Engineer: How does a nanobody grip a site that mixes charge with grease? On the bacterial phosphoribosylformylglycinamidine synthase subunit PurS, a helix and a neighbouring strand present acidic side chains among hydrophobic ones, and covering either kind with an unsuitable partner has a cost.

The target sequence is MFEVKITINLKPTVNNPEGLTIKSSLESLGFSNLNSVRVGKNIIVKIDSDDKNEVILQVEEMCSKLLANPIIEQYEFDINQI

The starting nanobody is QVQLQESGGGSVQPGGSLTLSCAASGYDDDIISEGWFRQAPGKENEGVAAIRIVSGRTTYADSVKGRFTISRDNAKDTVYLRMNSLKPEDTAIYYCASDRRVRFYGGDYDYWGQGTQVTVSS

Co-folded model of the target and the binder:
Amino acid sequence: MFEVKITINLKPTVNNPEGLTIKSSLESLGFSNLNSVRVGKNIIVKIDSDDKNEVILQVEEMCSKLLANPIIEQYEFDINQI
Amino acid sequence: QVQLQESGGGSVQPGGSLTLSCAASGYDDDIISEGWFRQAPGKENEGVAAIRIVSGRTTYADSVKGRFTISRDNAKDTVYLRMNSLKPEDTAIYYCASDRRVRFYGGDYDYWGQGTQVTVSS
């Protein structure tokens, strides 16, 4: 069995409205030395398989078909056997 | 141990082309991404391109998209960066890197080469 931790972020050139709102709120609370704040998604998938390469291909397909919008987002993931 | 050795750097005029190579050795089954980074004098290191070993998918920084191509020879564990339409702004030390995660063209990679100089000037 594999545990896959998928991180999905907006591309660096794309505005992150949630990050901008959080930055503004943190500045209101007195955190005034912030250069930037950005927010992404972390998705954890457990896959019942013994073939790491097949899991890699499957997760890349999940990201392509559903989990990430390739126009504005990018993804990374790690894979651990459990 | 994982070792990465870059080659193919040099001097070229604007508009020229170079191909960089990175020979890898000591890979275990956990290495799944490779990438190219560059550092210009006085600037921070930046990601240029990445390739996924299993899927073959590639990603590129916007500044090089359409001009640079990353590829690999699976039999030799060698990754390439073909650089076309070179500009003075492309002048930098170029580093090969590899990682245990599926990565995009940037990020903090686990293993690094020693670098090769690329100079673009008239």
């Amino acid at each position: 069995m594999f545990e896959v931790k998928i991180t999905i972020n907006l591309k660096p050139t794309v505005n992150n409205p949630e990050g901008l709102t959080i930055k503004s709120s943190l500045e209101s609370l007195g955190f005034s030395n912030l250069n930037s704040v950005r927010v992404g998604k972390n998705i954890i998938v457990k896959i019942d398989s013994d073939d790491k390469n097949e899991v890699i291909l499957q997760v890349e397909e999940m990201c392509s078909k559903l989990l990430a919008n390739p126009i504005i987002e990018q993804y990374e993931f790690d894979i651990n056997q459990i | 141990q994982v070792q990465l050795q870059e080659s193919g750097g040099g001097s070229v005029q604007p508009g020229g082309s170079l191909t960089l190579s990175c020979a890898a050795s000591g890979y275990d089954d956990d290495i799944i991404s490779e990438g190219w980074f560059r550092q210009a004098p006085g600037k921070e290191n930046e990601g240029v391109a990445a390739i996924r070993i299993v899927s073959g998918r590639t990603t590129y920084a916007d500044s090089v998209k359409g001009r640079f191509t990353i590829s690999r020879d699976n039999a030799k564990d060698t990754v390439y960066l073909r650089m076309n339409s070179l500009k003075p702004e492309d002048t930098a030390i170029y580093y090969c890197a590899s990682d245990r995660r599926v990565r995009f063209y940037g990020g903090d990679y686990d293993y690094w080469g020693q670098g090769t100089q690329v100079t673009v000037s008239s």

Analyst: All the structures and outcomes here are computed, not measured. Numbering runs sequentially along each chain, with no antibody scheme. The binder's CDR1 and CDR2 loops mainly face the target helix, from K52 to S64, while CDR3 lies along the target strand, from Q74 to D78. Each variant is built on the running best and compared with it.

Engineer: What comes of R to Y at position 103, in CDR3?

Analyst: The modelled interface deteriorates. The binder's R103 packs against the target's E76 and forms a salt bridge with it, which neutral tyrosine cannot do. That may be the cause, though the variant has no reliable pose to inspect.

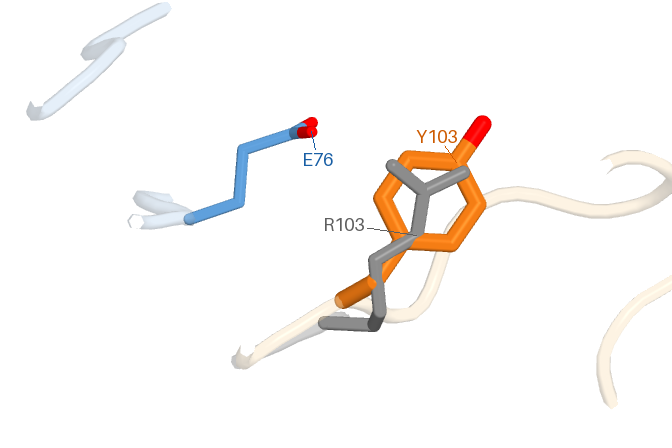
R to Y at position 103 is shown near E76, with the old side chain gray, the new one orange and target residues blue. Dashes in these pictures mark polar contacts in a single prediction; the description keeps to bonds found in a majority of the models.

Engineer: And R to T at position 52, in CDR2?

Analyst: A predicted gain, and this becomes the running best. Arginine's salt bridge to the target's E60 and hydrogen bond to Y75 give way to threonine's hydrogen bond and packing with E60. The binder's R57 now packs on E60 and takes over the bond to Y75, although its V54 loses the target's I56. The neighbouring arginine seems to compensate.

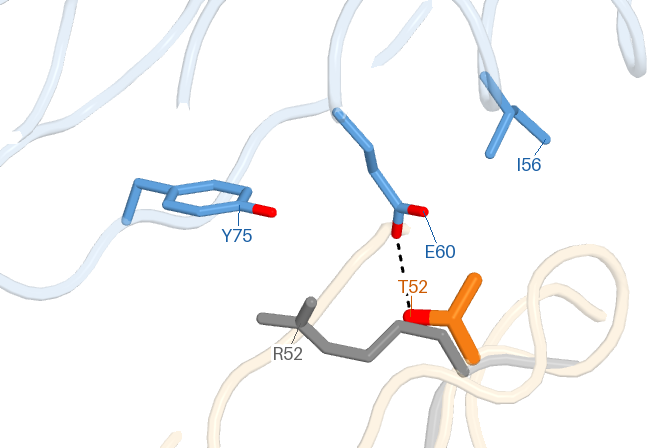
R to T at position 52 is shown with target I56, E60 and Y75.

Engineer: Suppose T to R at position 52 comes with V to N at position 102, in CDR3.

Analyst: The predicted effect is strongly negative, and no dependable pose emerges. In the running best, V102 packs on the target's F77, and their backbones share a hydrogen bond. Polar asparagine may suit that aromatic neighbour poorly, but the reversal at 52 shares the suspicion.

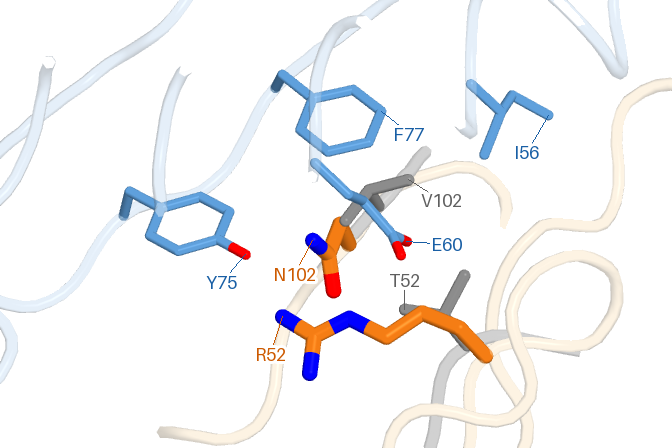
V to N at position 102 and T to R at position 52 appear with target I56, E60, Y75 and F77.

Engineer: How does S to Y at position 55, in CDR2, fare?

Analyst: It scores far below the running best. The small S55 hydrogen-bonds to the target's E60. Tyrosine carries its hydroxyl much farther out and may not fit, although its placement is too uncertain to tell.

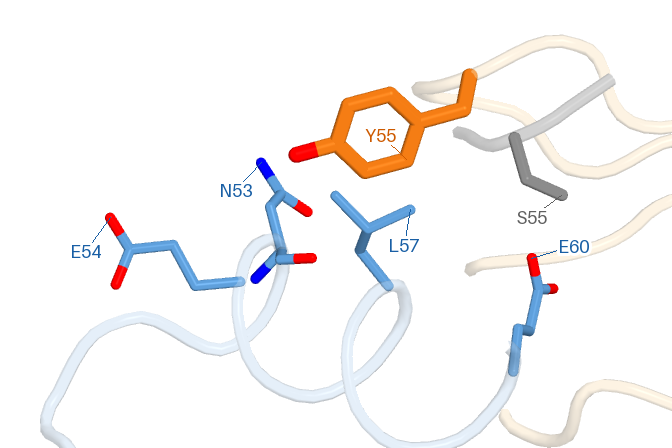
S to Y at position 55 is shown with target N53, E54, L57 and E60.

Engineer: What about V to Y at position 54, in CDR2, with V to K at position 102?

Analyst: A large predicted loss, without a trustworthy pose. The binder's V54 rests on the target's N53 and L57, and V102 on F77. Added bulk at one and charge at the other could each spoil a compact contact.

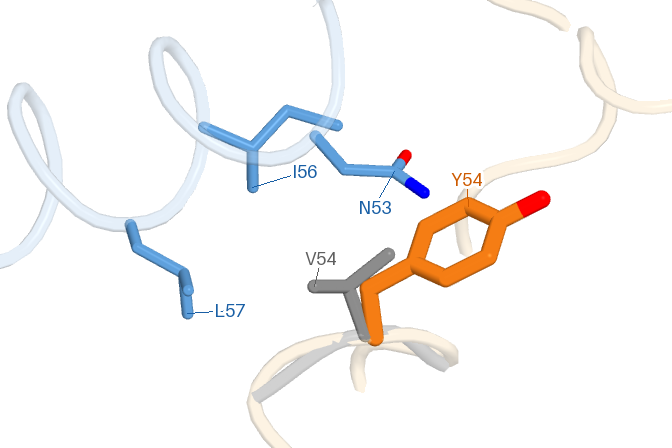
V to Y at position 54 is shown with target N53, I56 and L57, the variant laid onto the earlier design's pose.

Engineer: Take V to L at position 102 and Y to L at position 105, both in CDR3.

Analyst: The prediction is essentially unchanged, so neither is kept. L102 retains both contacts with the target's F77 and also reaches E60 and Y75. Y105 only grazes the target's P12 and Q74, and L105 makes no lasting contact. Other packing shifts, and the binder's T52 loses its hydrogen bond to E60, so gains and losses may cancel.

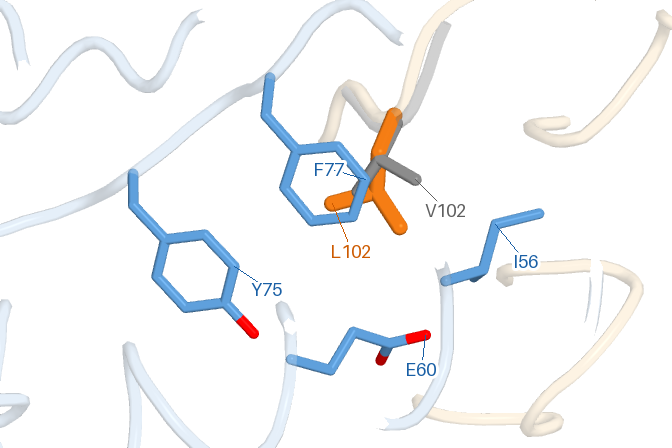
V to L at position 102 appears with target I56, E60, Y75 and F77.

Engineer: And S to E at position 55 with F to I at position 104, in CDR3?

Analyst: The modelled interface deteriorates sharply, leaving no credible pose. Glutamate would put a negative charge where serine bonds to the target's acidic E60. Isoleucine removes the ring that lies on the target's Q74 and E76. Either could be responsible.

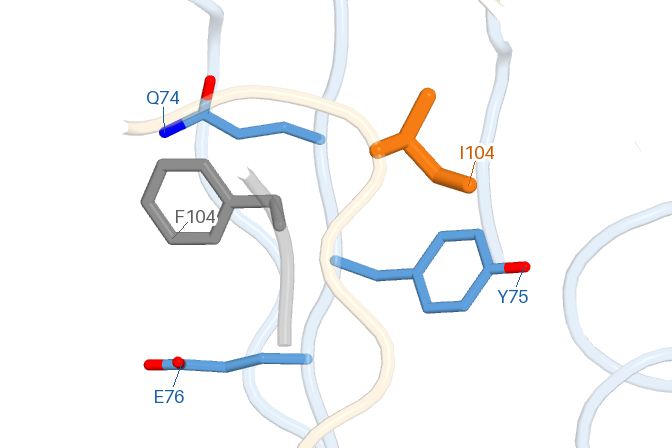
F to I at position 104 appears with target Q74, Y75 and E76.

Engineer: What does F to H at position 104 do alongside G to P at position 107, also in CDR3?

Analyst: The predicted effect is negative, and the pose is uncertain. Histidine offers the target's Q74 and E76 a smaller, more polar ring. G107 hardly meets E76, but proline restricts the backbone and might reshape the loop.

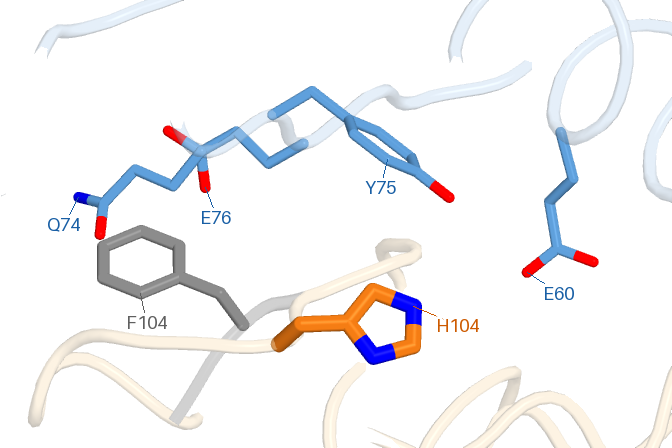
F to H at position 104 is shown with target E60, Q74, Y75 and E76.

Engineer: And F to L at position 104 alone?

Analyst: It scores below the running best. Where phenylalanine covers the target's Q74 and E76, leucine merely brushes Q74, and the binder's Y105 picks up packing there. Hydrophobicity alone seems insufficient, with a broad, flat ring covering this stretch better.

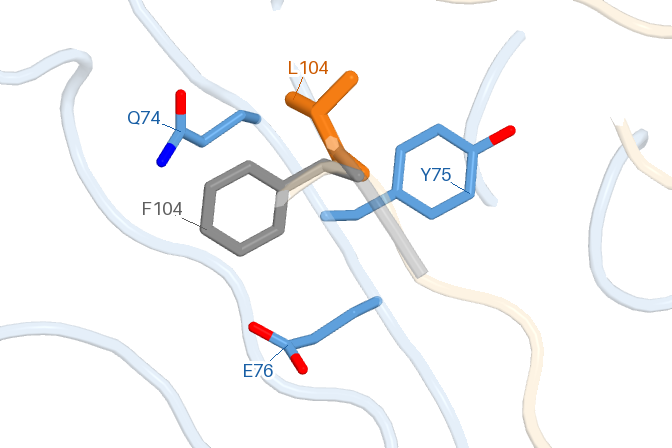
F to L at position 104 appears with target Q74, Y75 and E76.

Engineer: What follows from R to S at position 101, in CDR3, with F to Y at position 104?

Analyst: The modelled interface improves, and both changes enter the running best. R101 only packs on the target's D78, whereas S101 also hydrogen-bonds to it. Y104 keeps the ring on Q74 and E76. The binder's R103 adds a salt bridge to D78, its Y105 bonds to Q74, and its V54 trades L57 for I56. The richer polar network plausibly helps, but neither change can be credited alone.

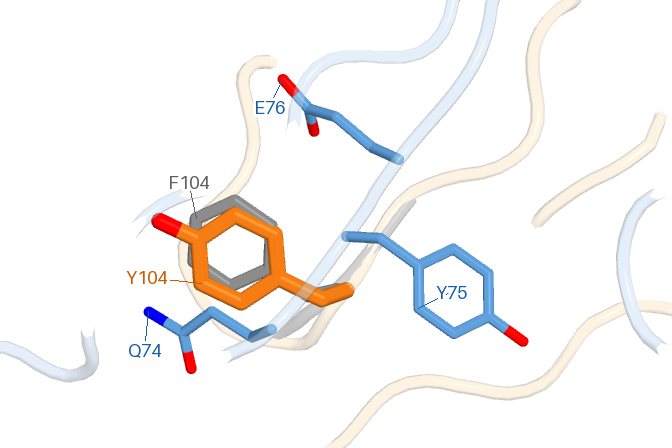
F to Y at position 104 is shown with target Q74, Y75 and E76.

Engineer: How about S to N at position 55?

Analyst: A predicted loss. Asparagine packs on the target's L57 instead of bonding to E60, and the binder's T52 loses its bond to E60 too. A new hydrogen bond from Y104 to the target's Q74 apparently does not make up for that. Serine's short reach seems to matter.

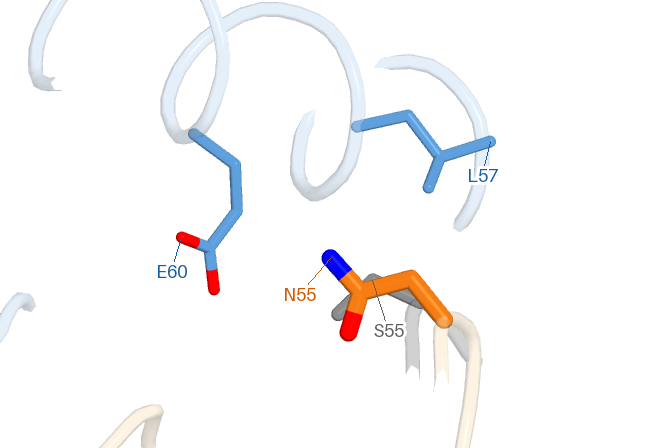
S to N at position 55 appears with target L57 and E60.

Engineer: Consider D to S at position 30, in CDR1, with S to T at position 101.

Analyst: That pair scores below the running best. D30 forms a salt bridge with the target's K52, which serine scarcely reaches. T101 still packs on the target's D78 but lacks the hydrogen bond. Either lost polar contact could explain the result.

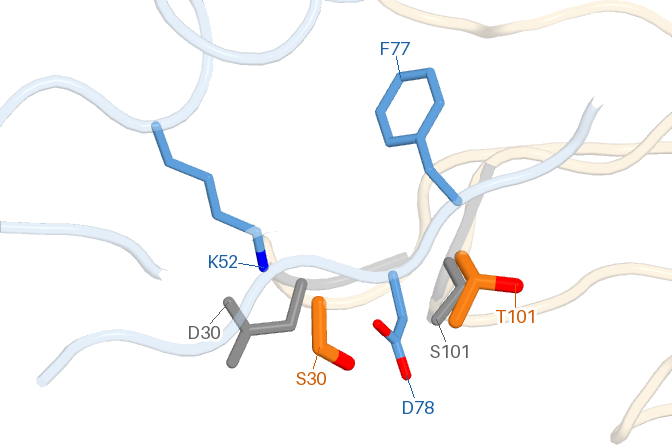
S to T at position 101 and D to S at position 30 appear with target K52, F77 and D78.

Engineer: What happens with V to A at position 54 and R to S at position 57, both in CDR2?

Analyst: The modelled interface deteriorates. Alanine still touches the target's N53 and I56. Serine, however, gives up arginine's packing on E60 and Y75 and its hydrogen bond to Y75, retaining only a faint touch on E60. That points toward position 57, though the smaller alanine may contribute.

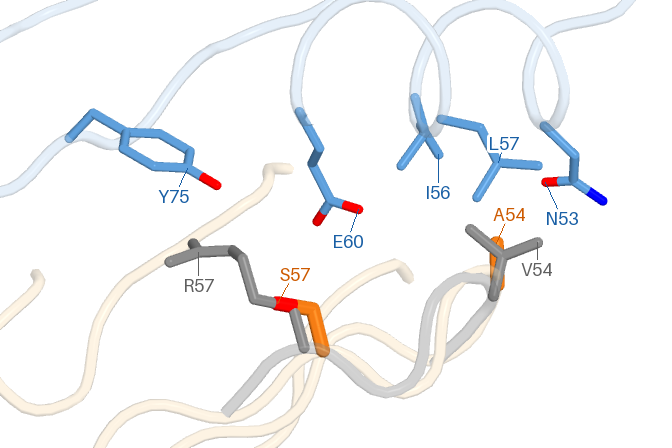
V to A at position 54 and R to S at position 57 appear with target N53, I56, L57, E60 and Y75.

Engineer: And S to Y at position 101 with R to Y at position 103?

Analyst: A large predicted loss, with no convincing pose. S101 bonds to the target's D78, and R103 bridges both E76 and D78. Two bulky neutral rings probably match this acidic patch poorly.

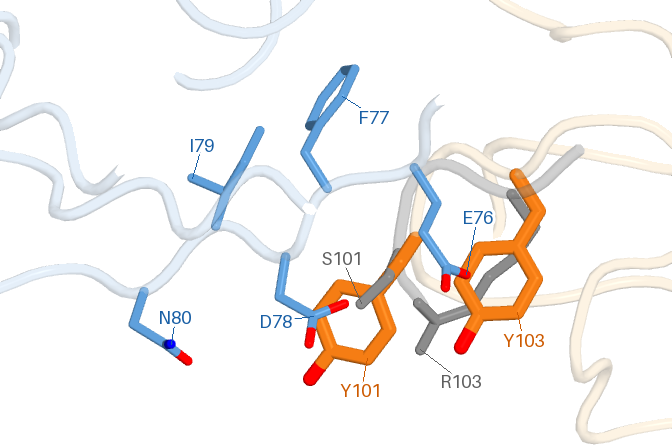
S to Y at position 101 and R to Y at position 103 appear with target E76, F77, D78, I79 and N80.

Engineer: What of I to R at position 32, in CDR1, with Y to D at position 104?

Analyst: The predicted effect is negative. R32 keeps isoleucine's contact with the target's I56 but presses against the positive K52. D104 still packs on the target's Q74 and E76 and bonds to Q74, yet brings its negative charge close to E76. Repulsion at either end is plausible, and the binder's T52 and R57 also lose contacts with E60.

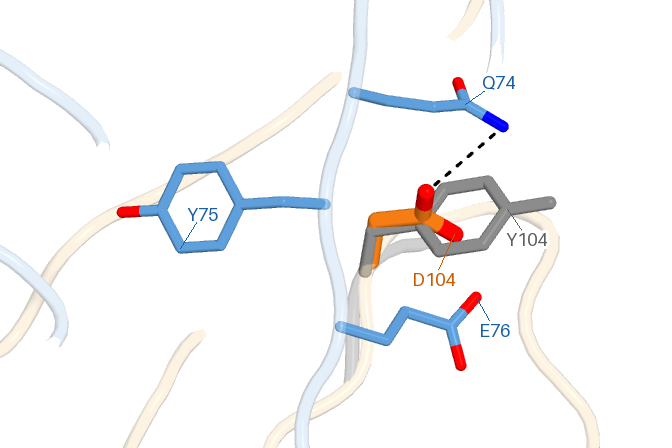
Y to D at position 104 is shown with target Q74, Y75 and E76.

Engineer: How does R to I at position 103 compare?

Analyst: It scores far below the running best. The salt bridges to the target's E76 and D78 vanish, isoleucine only skims E76, and the binder's Y105 loses its bond to Q74. Together with the tyrosine result, this suggests that the position needs a long, positive side chain.

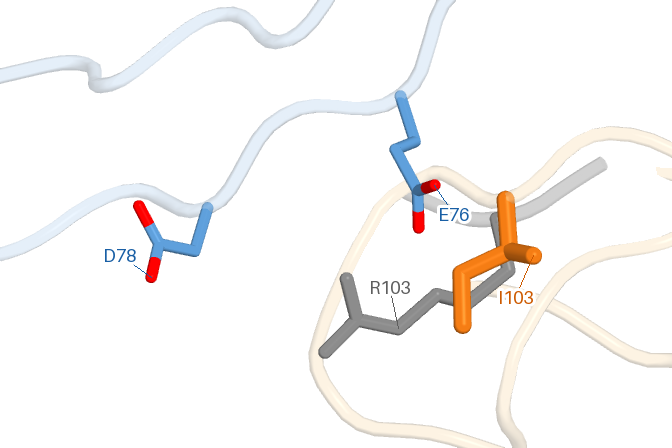
R to I at position 103 appears with target E76 and D78.

Engineer: Suppose I to Y at position 32 joins V to N at position 54.

Analyst: The modelled interface deteriorates badly. Y32 keeps the target's I56 and adds K52, while N54 keeps I56 but loses N53. Those modest shifts do not explain so large a drop.

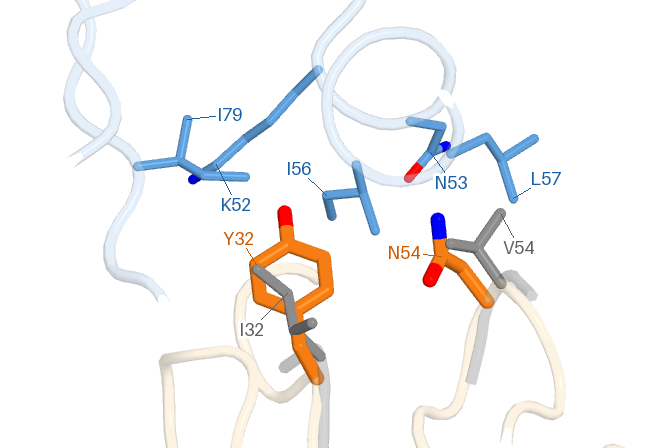
V to N at position 54 and I to Y at position 32 appear with target K52, N53, I56, L57 and I79.

Engineer: And V to N at position 54 by itself?

Analyst: The predicted loss is large here too, so this change could account for the previous result. Valine packs on the target's N53 and I56, while asparagine barely meets either. An amide probably gains too little on this partly hydrophobic surface to repay the loss of its water.

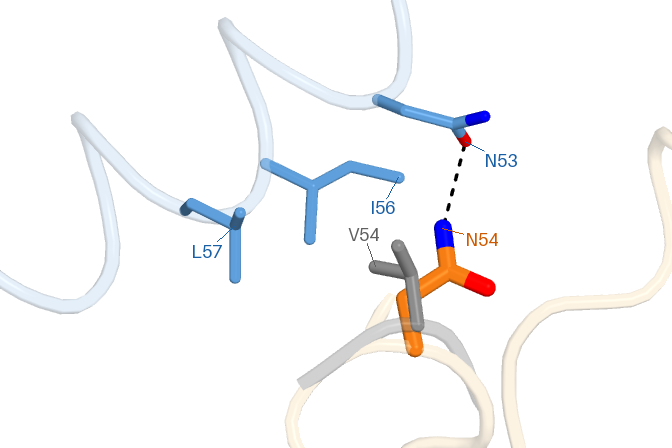
V to N at position 54 is shown with target N53, I56 and L57.

Engineer: What about I to L at position 32 with T to R at position 52?

Analyst: A predicted gain, and both changes are carried forward. Leucine packs on the target's I56 as isoleucine does. Threonine only hydrogen-bonds to E60, whereas R52 forms a salt bridge with it, packs on E60 and Y75, and bonds to Y75, backbone included. The binder's R57 yields Y75, its V54 regains L57, and its S55 packs on E60. Since removing R52 from the starting design also helps, its value may depend on its surroundings, or leucine may supply the gain.

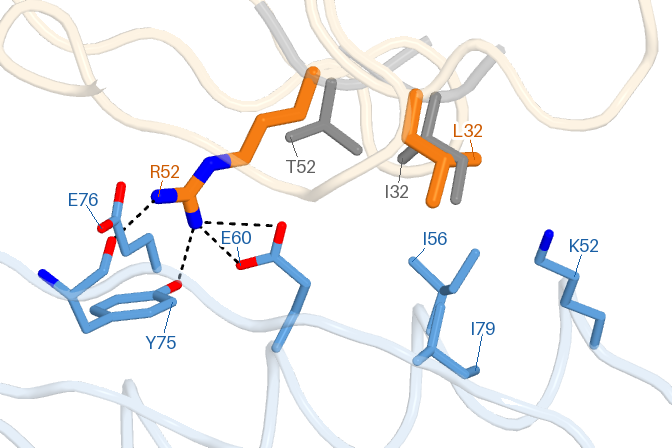
T to R at position 52 and I to L at position 32 appear with target K52, I56, E60, Y75, E76 and I79.

Engineer: Which design is best overall?

Analyst: That last variant, whose sequence is QVQLQESGGGSVQPGGSLTLSCAASGYDDDILSEGWFRQAPGKENEGVAAIRIVSGRTTYADSVKGRFTISRDNAKDTVYLRMNSLKPEDTAIYYCASDRSVRYYGGDYDYWGQGTQVTVSS

It differs from the start by I to L at position 32, R to S at position 101 and F to Y at position 104. It scores far above the start, with moderate confidence in the predicted interface.

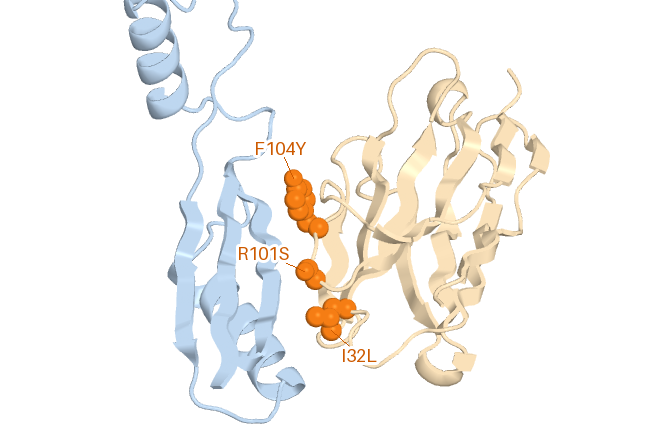
The final complex shows the target in pale blue, the binder in pale orange and the side chains that differ from the start as orange spheres.

Engineer: So what does this target want from a binder?

Analyst: Along the strand, the predictions favor binder R103 against the target's E76 and D78, and an aromatic ring at 104 over Q74 and E76. They also favor an aliphatic residue at 102, with its backbone bonded to F77, and serine at 101 beside D78, though evidence for these comes from paired changes.

On the helix, they favor valine at binder position 54 against the target's N53, I56 and L57, and serine at 55 bonded to E60. Less directly, they support an aliphatic residue at 32 on I56, D30 opposite K52, and R57 near E60. Position 52 can serve E60 with arginine or threonine, depending on context.

The predictions argue against asparagine at 54, larger residues at 55, neutral hydrophobic replacements at 103 and losing the ring at 104. Like charges near the target's K52, E60 or E76 also look risky, and one such pairing remains untested in the final model, between the binder's framework K65 and the target's K11.